# Recognition of Aconitate Hydratase 2 by an Antibody Fv

The target is aconitate hydratase 2 from Gammaproteobacteria: MLADYKQHSAERAEKGIPPKPLTAEQVAQLVKLLQSAVPEEGDLLLQLLTHHVPSGVDDAAKIKAEFLDHIAQQKADSPLITREEAVRLLGTMQGDITYSH

The starting Fv, numbered sequentially along its heavy (H:) and light (L:) chains, with target residues left unprefixed, is: VH: EVQLQESGPSLVKPSQTLSLTCSVTGDSLIFNHVSWIRKFPGNKLEYMGYIDFLGDTKYHPSLKSRISITRDTSKNQYYLQLNSVTTEDTATYYCARNPQGYWGQGTSVTVSS VL: DIVLTQSPATLSVTPGDSVSLSCRASQSISYYLHWYQQKSHESPRLLIKYASTLLSGIPSRFSGSGSGTDFTLSINSVETEDFGMYFCQQEYSFPYTFGGGTKLEIK

Every structure and effect described here comes from computational prediction rather than measurement.

## The light-chain loops and their heavy-chain partners

The L:tyrosine 50 to isoleucine variant is predicted to bind less favorably than its parent, the starting Fv. The CDR-L2 tyrosine hydrogen-bonds to Asp77 and lies against Asp77 and Pro79 in a target loop. Isoleucine makes no lasting contact, probably because it lacks both the reach and the hydroxyl, and L:Tyr32 also loses its hold on Pro79. The tyrosine stays.

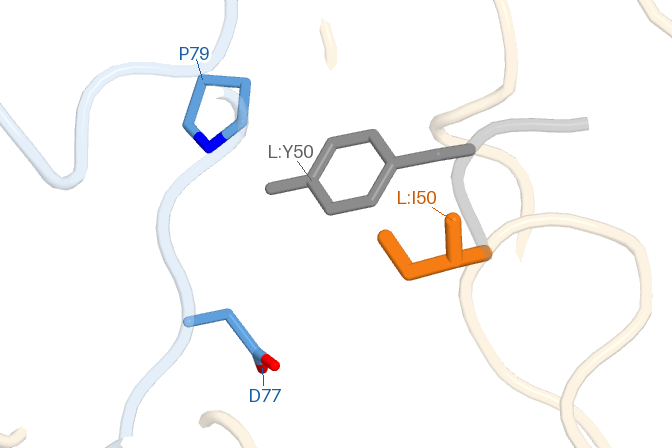
L:tyrosine 50 to isoleucine beside Asp77 and Pro79, with the old side chain gray, the new one orange and target residues blue. Each close-up shows one of several predicted models, with close polar atoms joined by dashes; only those that persist from model to model count as bonds in the text.

A variant combining H:phenylalanine 31 to proline, H:glutamine 100 to isoleucine, L:tyrosine 32 to leucine and L:tyrosine 92 to phenylalanine is predicted to engage the target far less strongly than the parent. In the parent, H:Phe31 nestles among the helical residues Val31, Ile63, Glu66, Phe67 and His70, while its backbone hydrogen-bonds to Gln35. H:Gln100 and L:Tyr32 bond to the target backbone, and L:Tyr92 rests on Val38. The variant cannot be placed reliably, and it is discarded with no single mutation to blame.

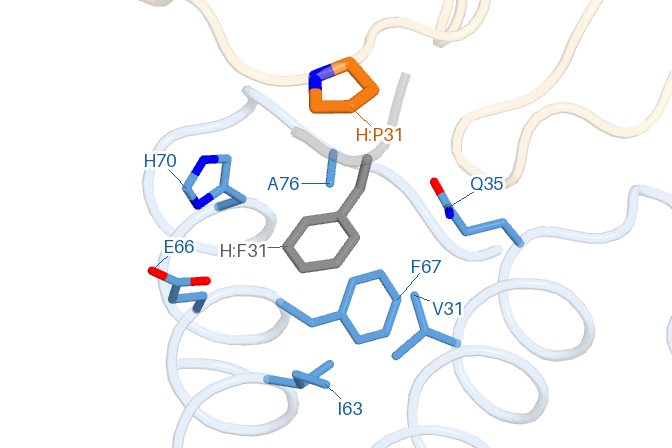
H:phenylalanine 31 to proline, overlaid on the parent's pose near Val31, Gln35, Phe67 and His70.

Adding H:leucine 54 to tyrosine, L:tyrosine 32 to methionine and L:lysine 49 to tyrosine should make binding much weaker. The original residues supply packing against Ala28 and Lys32, a hydrogen bond to the Ala37 backbone, and a framework salt bridge to Asp77, respectively. No dependable binding geometry emerges, perhaps in part because a hydroxyl and a positive charge leave their partners together. The parent is retained.

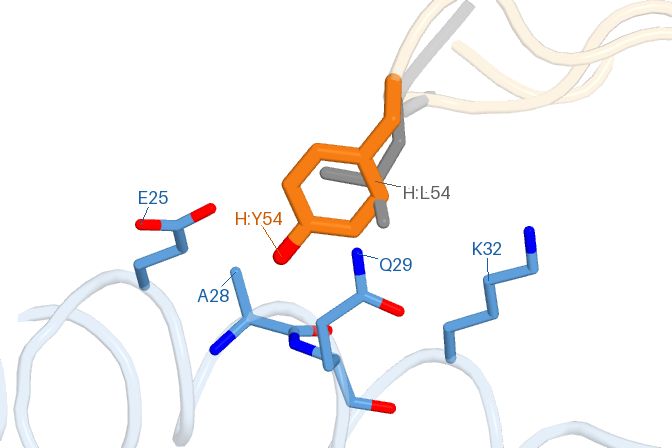
H:leucine 54 to tyrosine, overlaid on the parent's pose near Glu25, Ala28, Gln29 and Lys32.

## Lys32 and the helical face

With H:aspartate 52 to proline, H:aspartate 56 to glycine, L:tyrosine 50 to valine and L:tyrosine 92 to histidine, predicted affinity falls sharply. Both CDR-H2 aspartates form salt bridges with Lys32 in the parent. Their replacements are uncharged, and valine cannot reproduce the tyrosine's bond to Asp77. These losses plausibly add up, but the variant's position on the target is uncertain, and none of the mutations is kept.

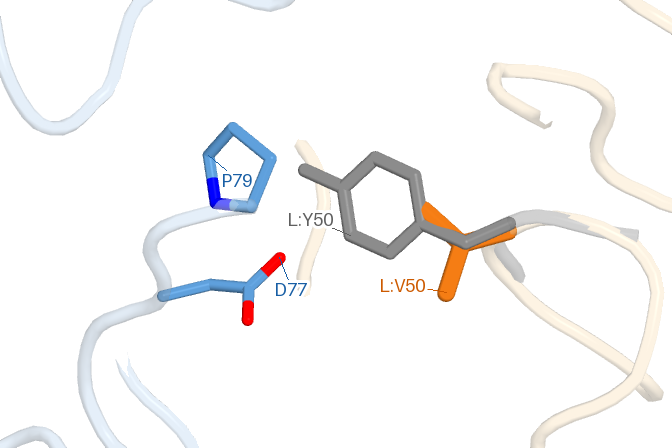
L:tyrosine 50 to valine, overlaid on the parent's pose beside Asp77 and Pro79.

Modelled alone, H:aspartate 56 to phenylalanine gives far less favorable binding than the parent. An aromatic ring replaces a carboxylate paired with Lys32, and no convincing complex forms. H:Asp52 apparently cannot compensate, whether the trouble is lost charge or added bulk. The aspartate remains.

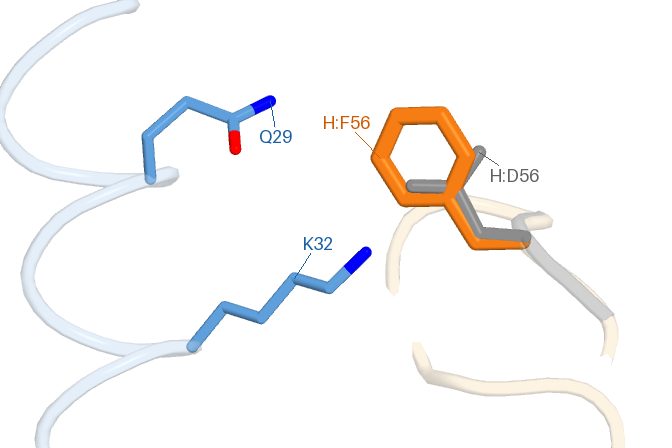
H:aspartate 56 to phenylalanine, overlaid on the parent's pose beside Gln29 and Lys32.

The H:phenylalanine 31 to serine variant is expected to engage the target much less strongly than the parent. Small, polar serine probably cannot cover the nonpolar surface of Val31, Ile63 and Phe67, and the Fv finds no well-defined seat. This points to the CDR-H1 ring as an anchor, and it is retained.

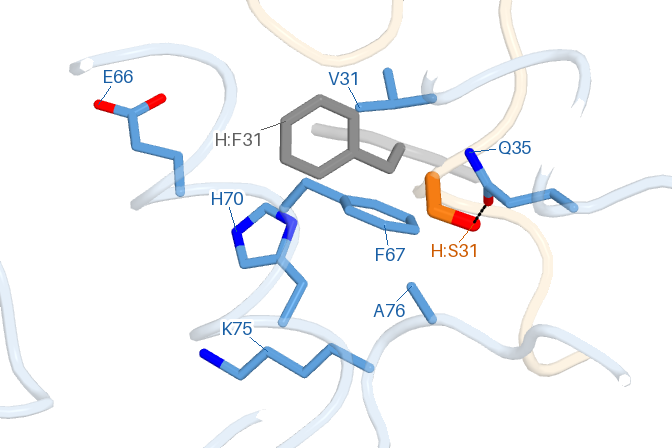
H:phenylalanine 31 to serine, with Val31, Gln35, Glu66, Phe67 and His70.

## From Glu66 to the Lys75 loop

Introducing H:glutamine 100 to leucine should tighten binding. The CDR-H3 glutamine hydrogen-bonds to the backbone of Gln74 and Lys75, whereas leucine lies along Lys75, Ala76 and Asp77. Elsewhere, H:Ile30 gains contact with His70, and L:Tyr31 bonds to the Pro79 backbone. Broader packing may outweigh hydrogen bonds that must compete with water. This variant becomes the parent.

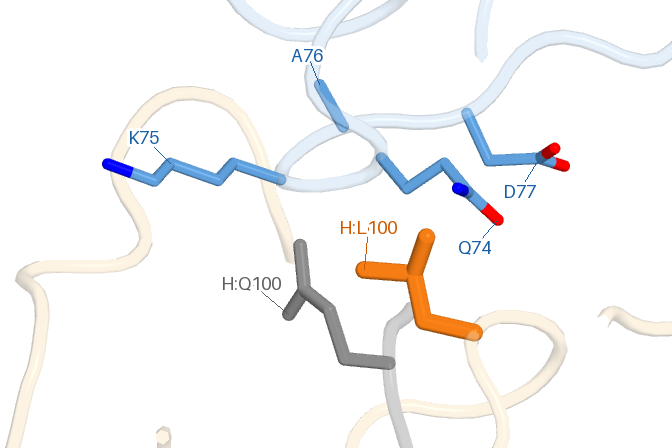
H:glutamine 100 to leucine beside Gln74, Lys75, Ala76 and Asp77.

With H:isoleucine 30 to arginine, H:proline 99 to glycine, L:tyrosine 31 to phenylalanine and L:serine 52 to threonine, computed affinity increases. Isoleucine merely leans on Glu66 and His70, while arginine keeps the His70 contact and forms a salt bridge with Glu66. H:Gly99 only grazes Asp77, which proline pressed against, and L:Phe31 gives up the bond to Pro79. Neither residue at L:52 makes steady contact. The new charge pair is a plausible cause, although no variant isolates it. All four mutations enter the parent.

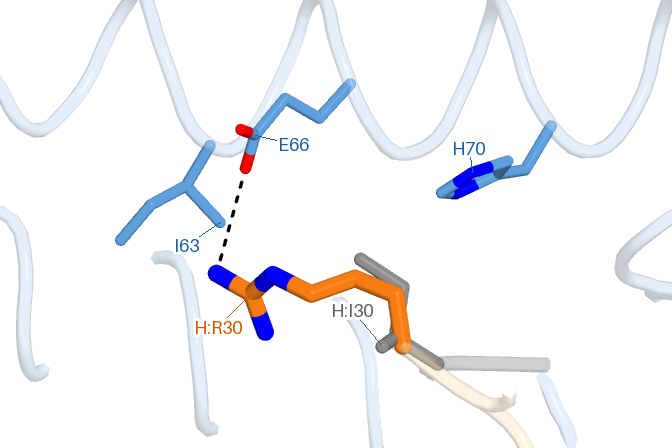
H:isoleucine 30 to arginine beside Ile63, Glu66 and His70.

## The edges at Ala37 and His70

The L:glutamate 91 to threonine variant is predicted to bind less favorably than the parent. The CDR-L3 glutamate only brushes Ala37, and threonine brushes both Ala37 and Val38. L:Tyr32 gains packing with Val38, as does L:Tyr96 with Ala37, so the contacts do not explain the decline. The parent is unchanged.

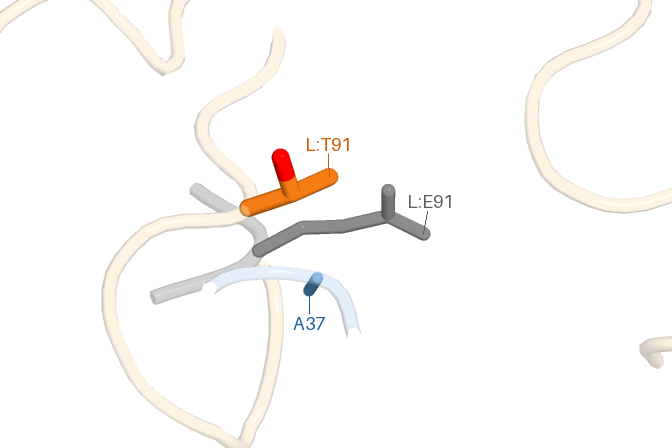
L:glutamate 91 to threonine beside Ala37.

The H:leucine 29 to serine variant is predicted to engage the target about as strongly as the parent. Leucine has no persistent contact at this stage, while serine hydrogen-bonds to His70 and sits against His70 and Lys75. H:Arg30 loses its own His70 packing, which may offset the gain. The variant is set aside.

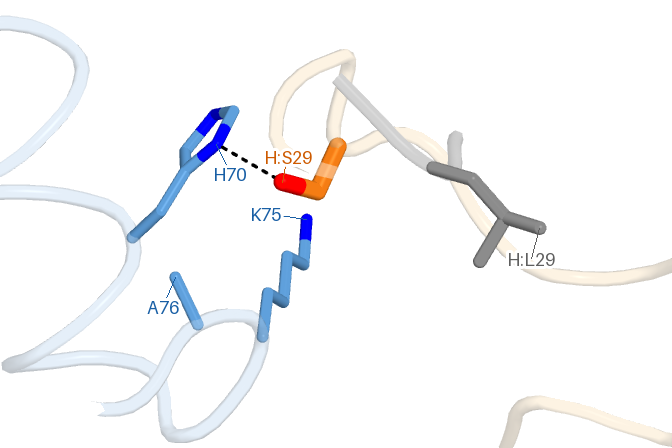
H:leucine 29 to serine beside His70, Lys75 and Ala76.

## CDR-H1 and the surrounding loops

Adding H:phenylalanine 31 to tryptophan, H:aspartate 56 to leucine, H:glycine 99 to leucine and L:tyrosine 92 to aspartate should weaken binding greatly. Tryptophan may crowd the phenylalanine's site between the helices, and H:Leu56 cannot form a salt bridge with Lys32. The other two positions touch the target only lightly in the parent. Without a trustworthy structure these explanations remain tentative, and the variant is dropped.

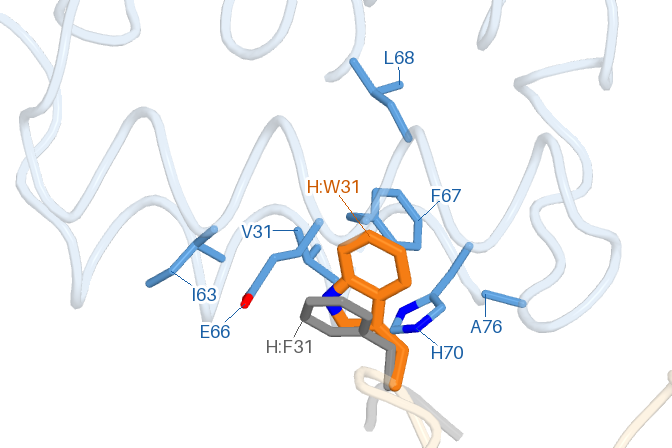
H:phenylalanine 31 to tryptophan, overlaid on the parent's pose near Val31, Ile63, Phe67 and His70.

With H:serine 28 to phenylalanine, H:asparagine 32 to serine and L:glutamate 91 to threonine, predicted affinity decreases. Asparagine hydrogen-bonds to the Lys75 backbone, which the shorter serine scarcely reaches. H:Phe28 only skims His70 and L:Thr91 remains marginal, though H:His33 gains contact with Gln35. The lost bond may matter, but the threonine is already unfavorable alone. The parent stands.

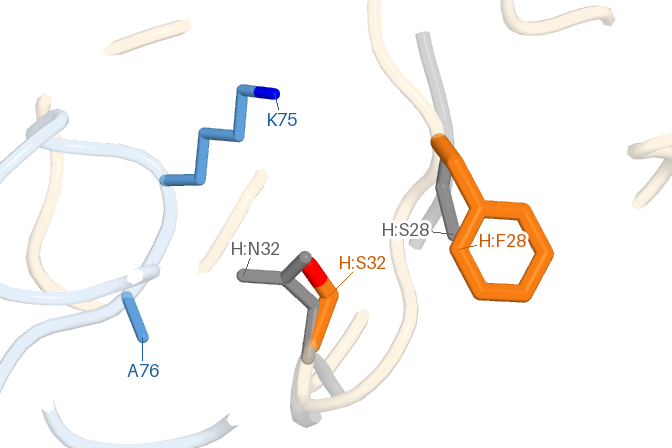
H:asparagine 32 to serine and H:serine 28 to phenylalanine, with Lys75 and Ala76.

In the modelled complex, a variant with H:phenylalanine 53 to isoleucine, L:tyrosine 32 to isoleucine and L:glutamate 91 to methionine binds far less favorably than the parent. H:Phe53 normally covers Val31 and Lys32, and L:Tyr32 covers Ala37, Pro39 and Pro79. The Fv now docks differently, with H:Ile53 on Pro79, L:Ile32 on Lys6 and L:Met91 lacking a steady partner. The two rings may help set the orientation. None of these mutations is adopted.

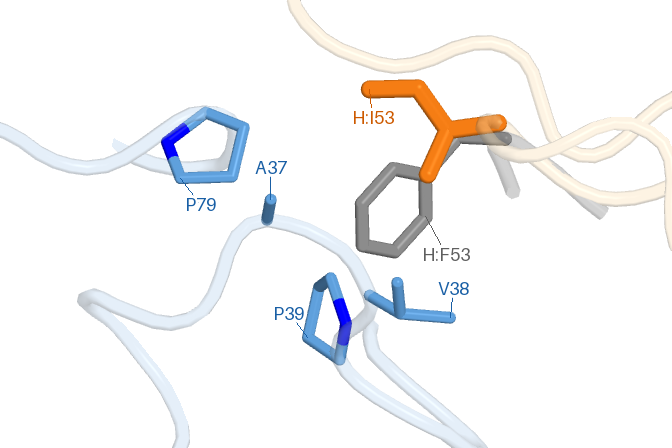
H:phenylalanine 53 to isoleucine, with the parent overlaid on the variant's pose near Ala37, Val38, Pro39 and Pro79.

A variant carrying H:phenylalanine 31 to tyrosine, H:glycine 99 to valine, H:leucine 100 to isoleucine and L:lysine 49 to leucine is expected to engage the target far less strongly than the parent. The Fv shifts, and H:Tyr31 leaves the phenylalanine's site to bond with Asp69 and Gln73. The other three positions, formerly near Asp77, meet Arg88, Gly91 and Thr92. The added hydroxyl and the lost salt bridge are both possible causes. The parent is kept.

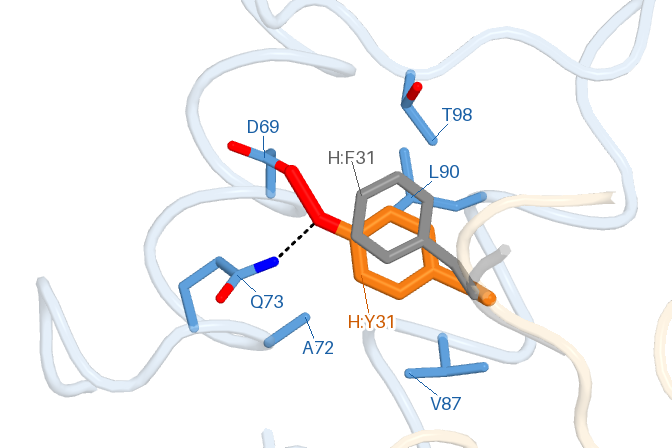
H:phenylalanine 31 to tyrosine, with the parent overlaid on the variant's pose near Asp69, Ala72, Gln73, Val87 and Leu90.

Together, H:leucine 29 to serine, H:histidine 33 to proline and L:glutamate 91 to threonine should make binding tighter. Serine again bonds to His70, proline lightly touches Gln35 where histidine had no stable contact, and threonine loses the glutamate's faint touch on Ala37. H:Arg30 releases His70, and H:Leu100 releases Lys75 and Ala76. Since serine alone is neutral and threonine alone unfavorable, the gain presumably involves proline or the combination, perhaps through loop shape. The contacts do not settle the question. All three are carried forward.

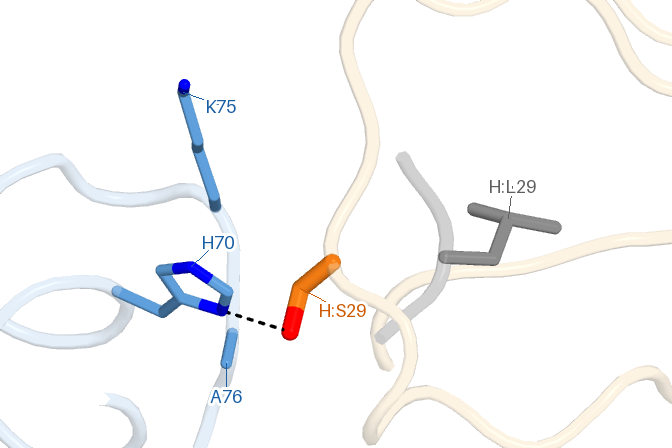
H:leucine 29 to serine in the combined variant, beside His70, Lys75 and Ala76.

## The whole interface

This last variant is the best overall, with predicted binding far better than at the start. It has acquired H:Ser29, H:Arg30, H:Pro33, H:Gly99, H:Leu100, L:Phe31, L:Thr52 and L:Thr91.

Its sequence is: VH: EVQLQESGPSLVKPSQTLSLTCSVTGDSSRFNPVSWIRKFPGNKLEYMGYIDFLGDTKYHPSLKSRISITRDTSKNQYYLQLNSVTTEDTATYYCARNGLGYWGQGTSVTVSS VL: DIVLTQSPATLSVTPGDSVSLSCRASQSISFYLHWYQQKSHESPRLLIKYATTLLSGIPSRFSGSGSGTDFTLSINSVETEDFGMYFCQQTYSFPYTFGGGTKLEIK

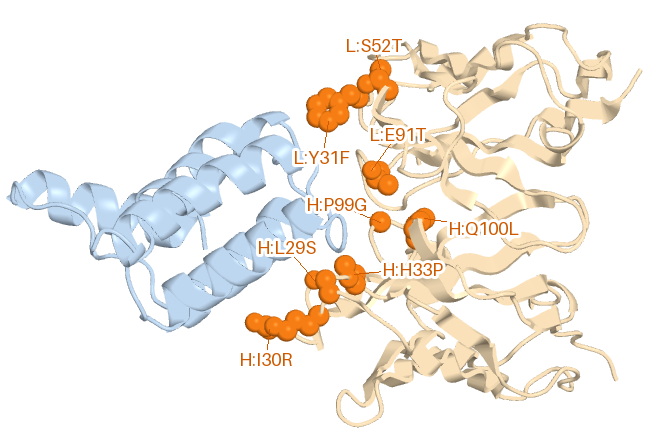
The final complex, with the target pale blue, the binder pale orange and side chains that differ from the start as orange spheres.

The predictions favor phenylalanine at H:31 between the target's helices, aspartates at H:52 and H:56 around Lys32, and tyrosine at L:50 bonded to Asp77. Leucine is preferred to glutamine at H:100. Evidence from combined mutations also supports arginine at H:30 facing Glu66, lysine at L:49 facing Asp77, asparagine at H:32, and aromatic rings at H:53 and L:32. H:Asp27 pairs with Lys75 but is untested, while H:Ser29, H:Pro33 and L:Thr91 are favored as a set. The predictions argue against replacing the H:31 ring, removing the charged partners of Lys32, or exchanging the contacting tyrosines for aliphatic side chains.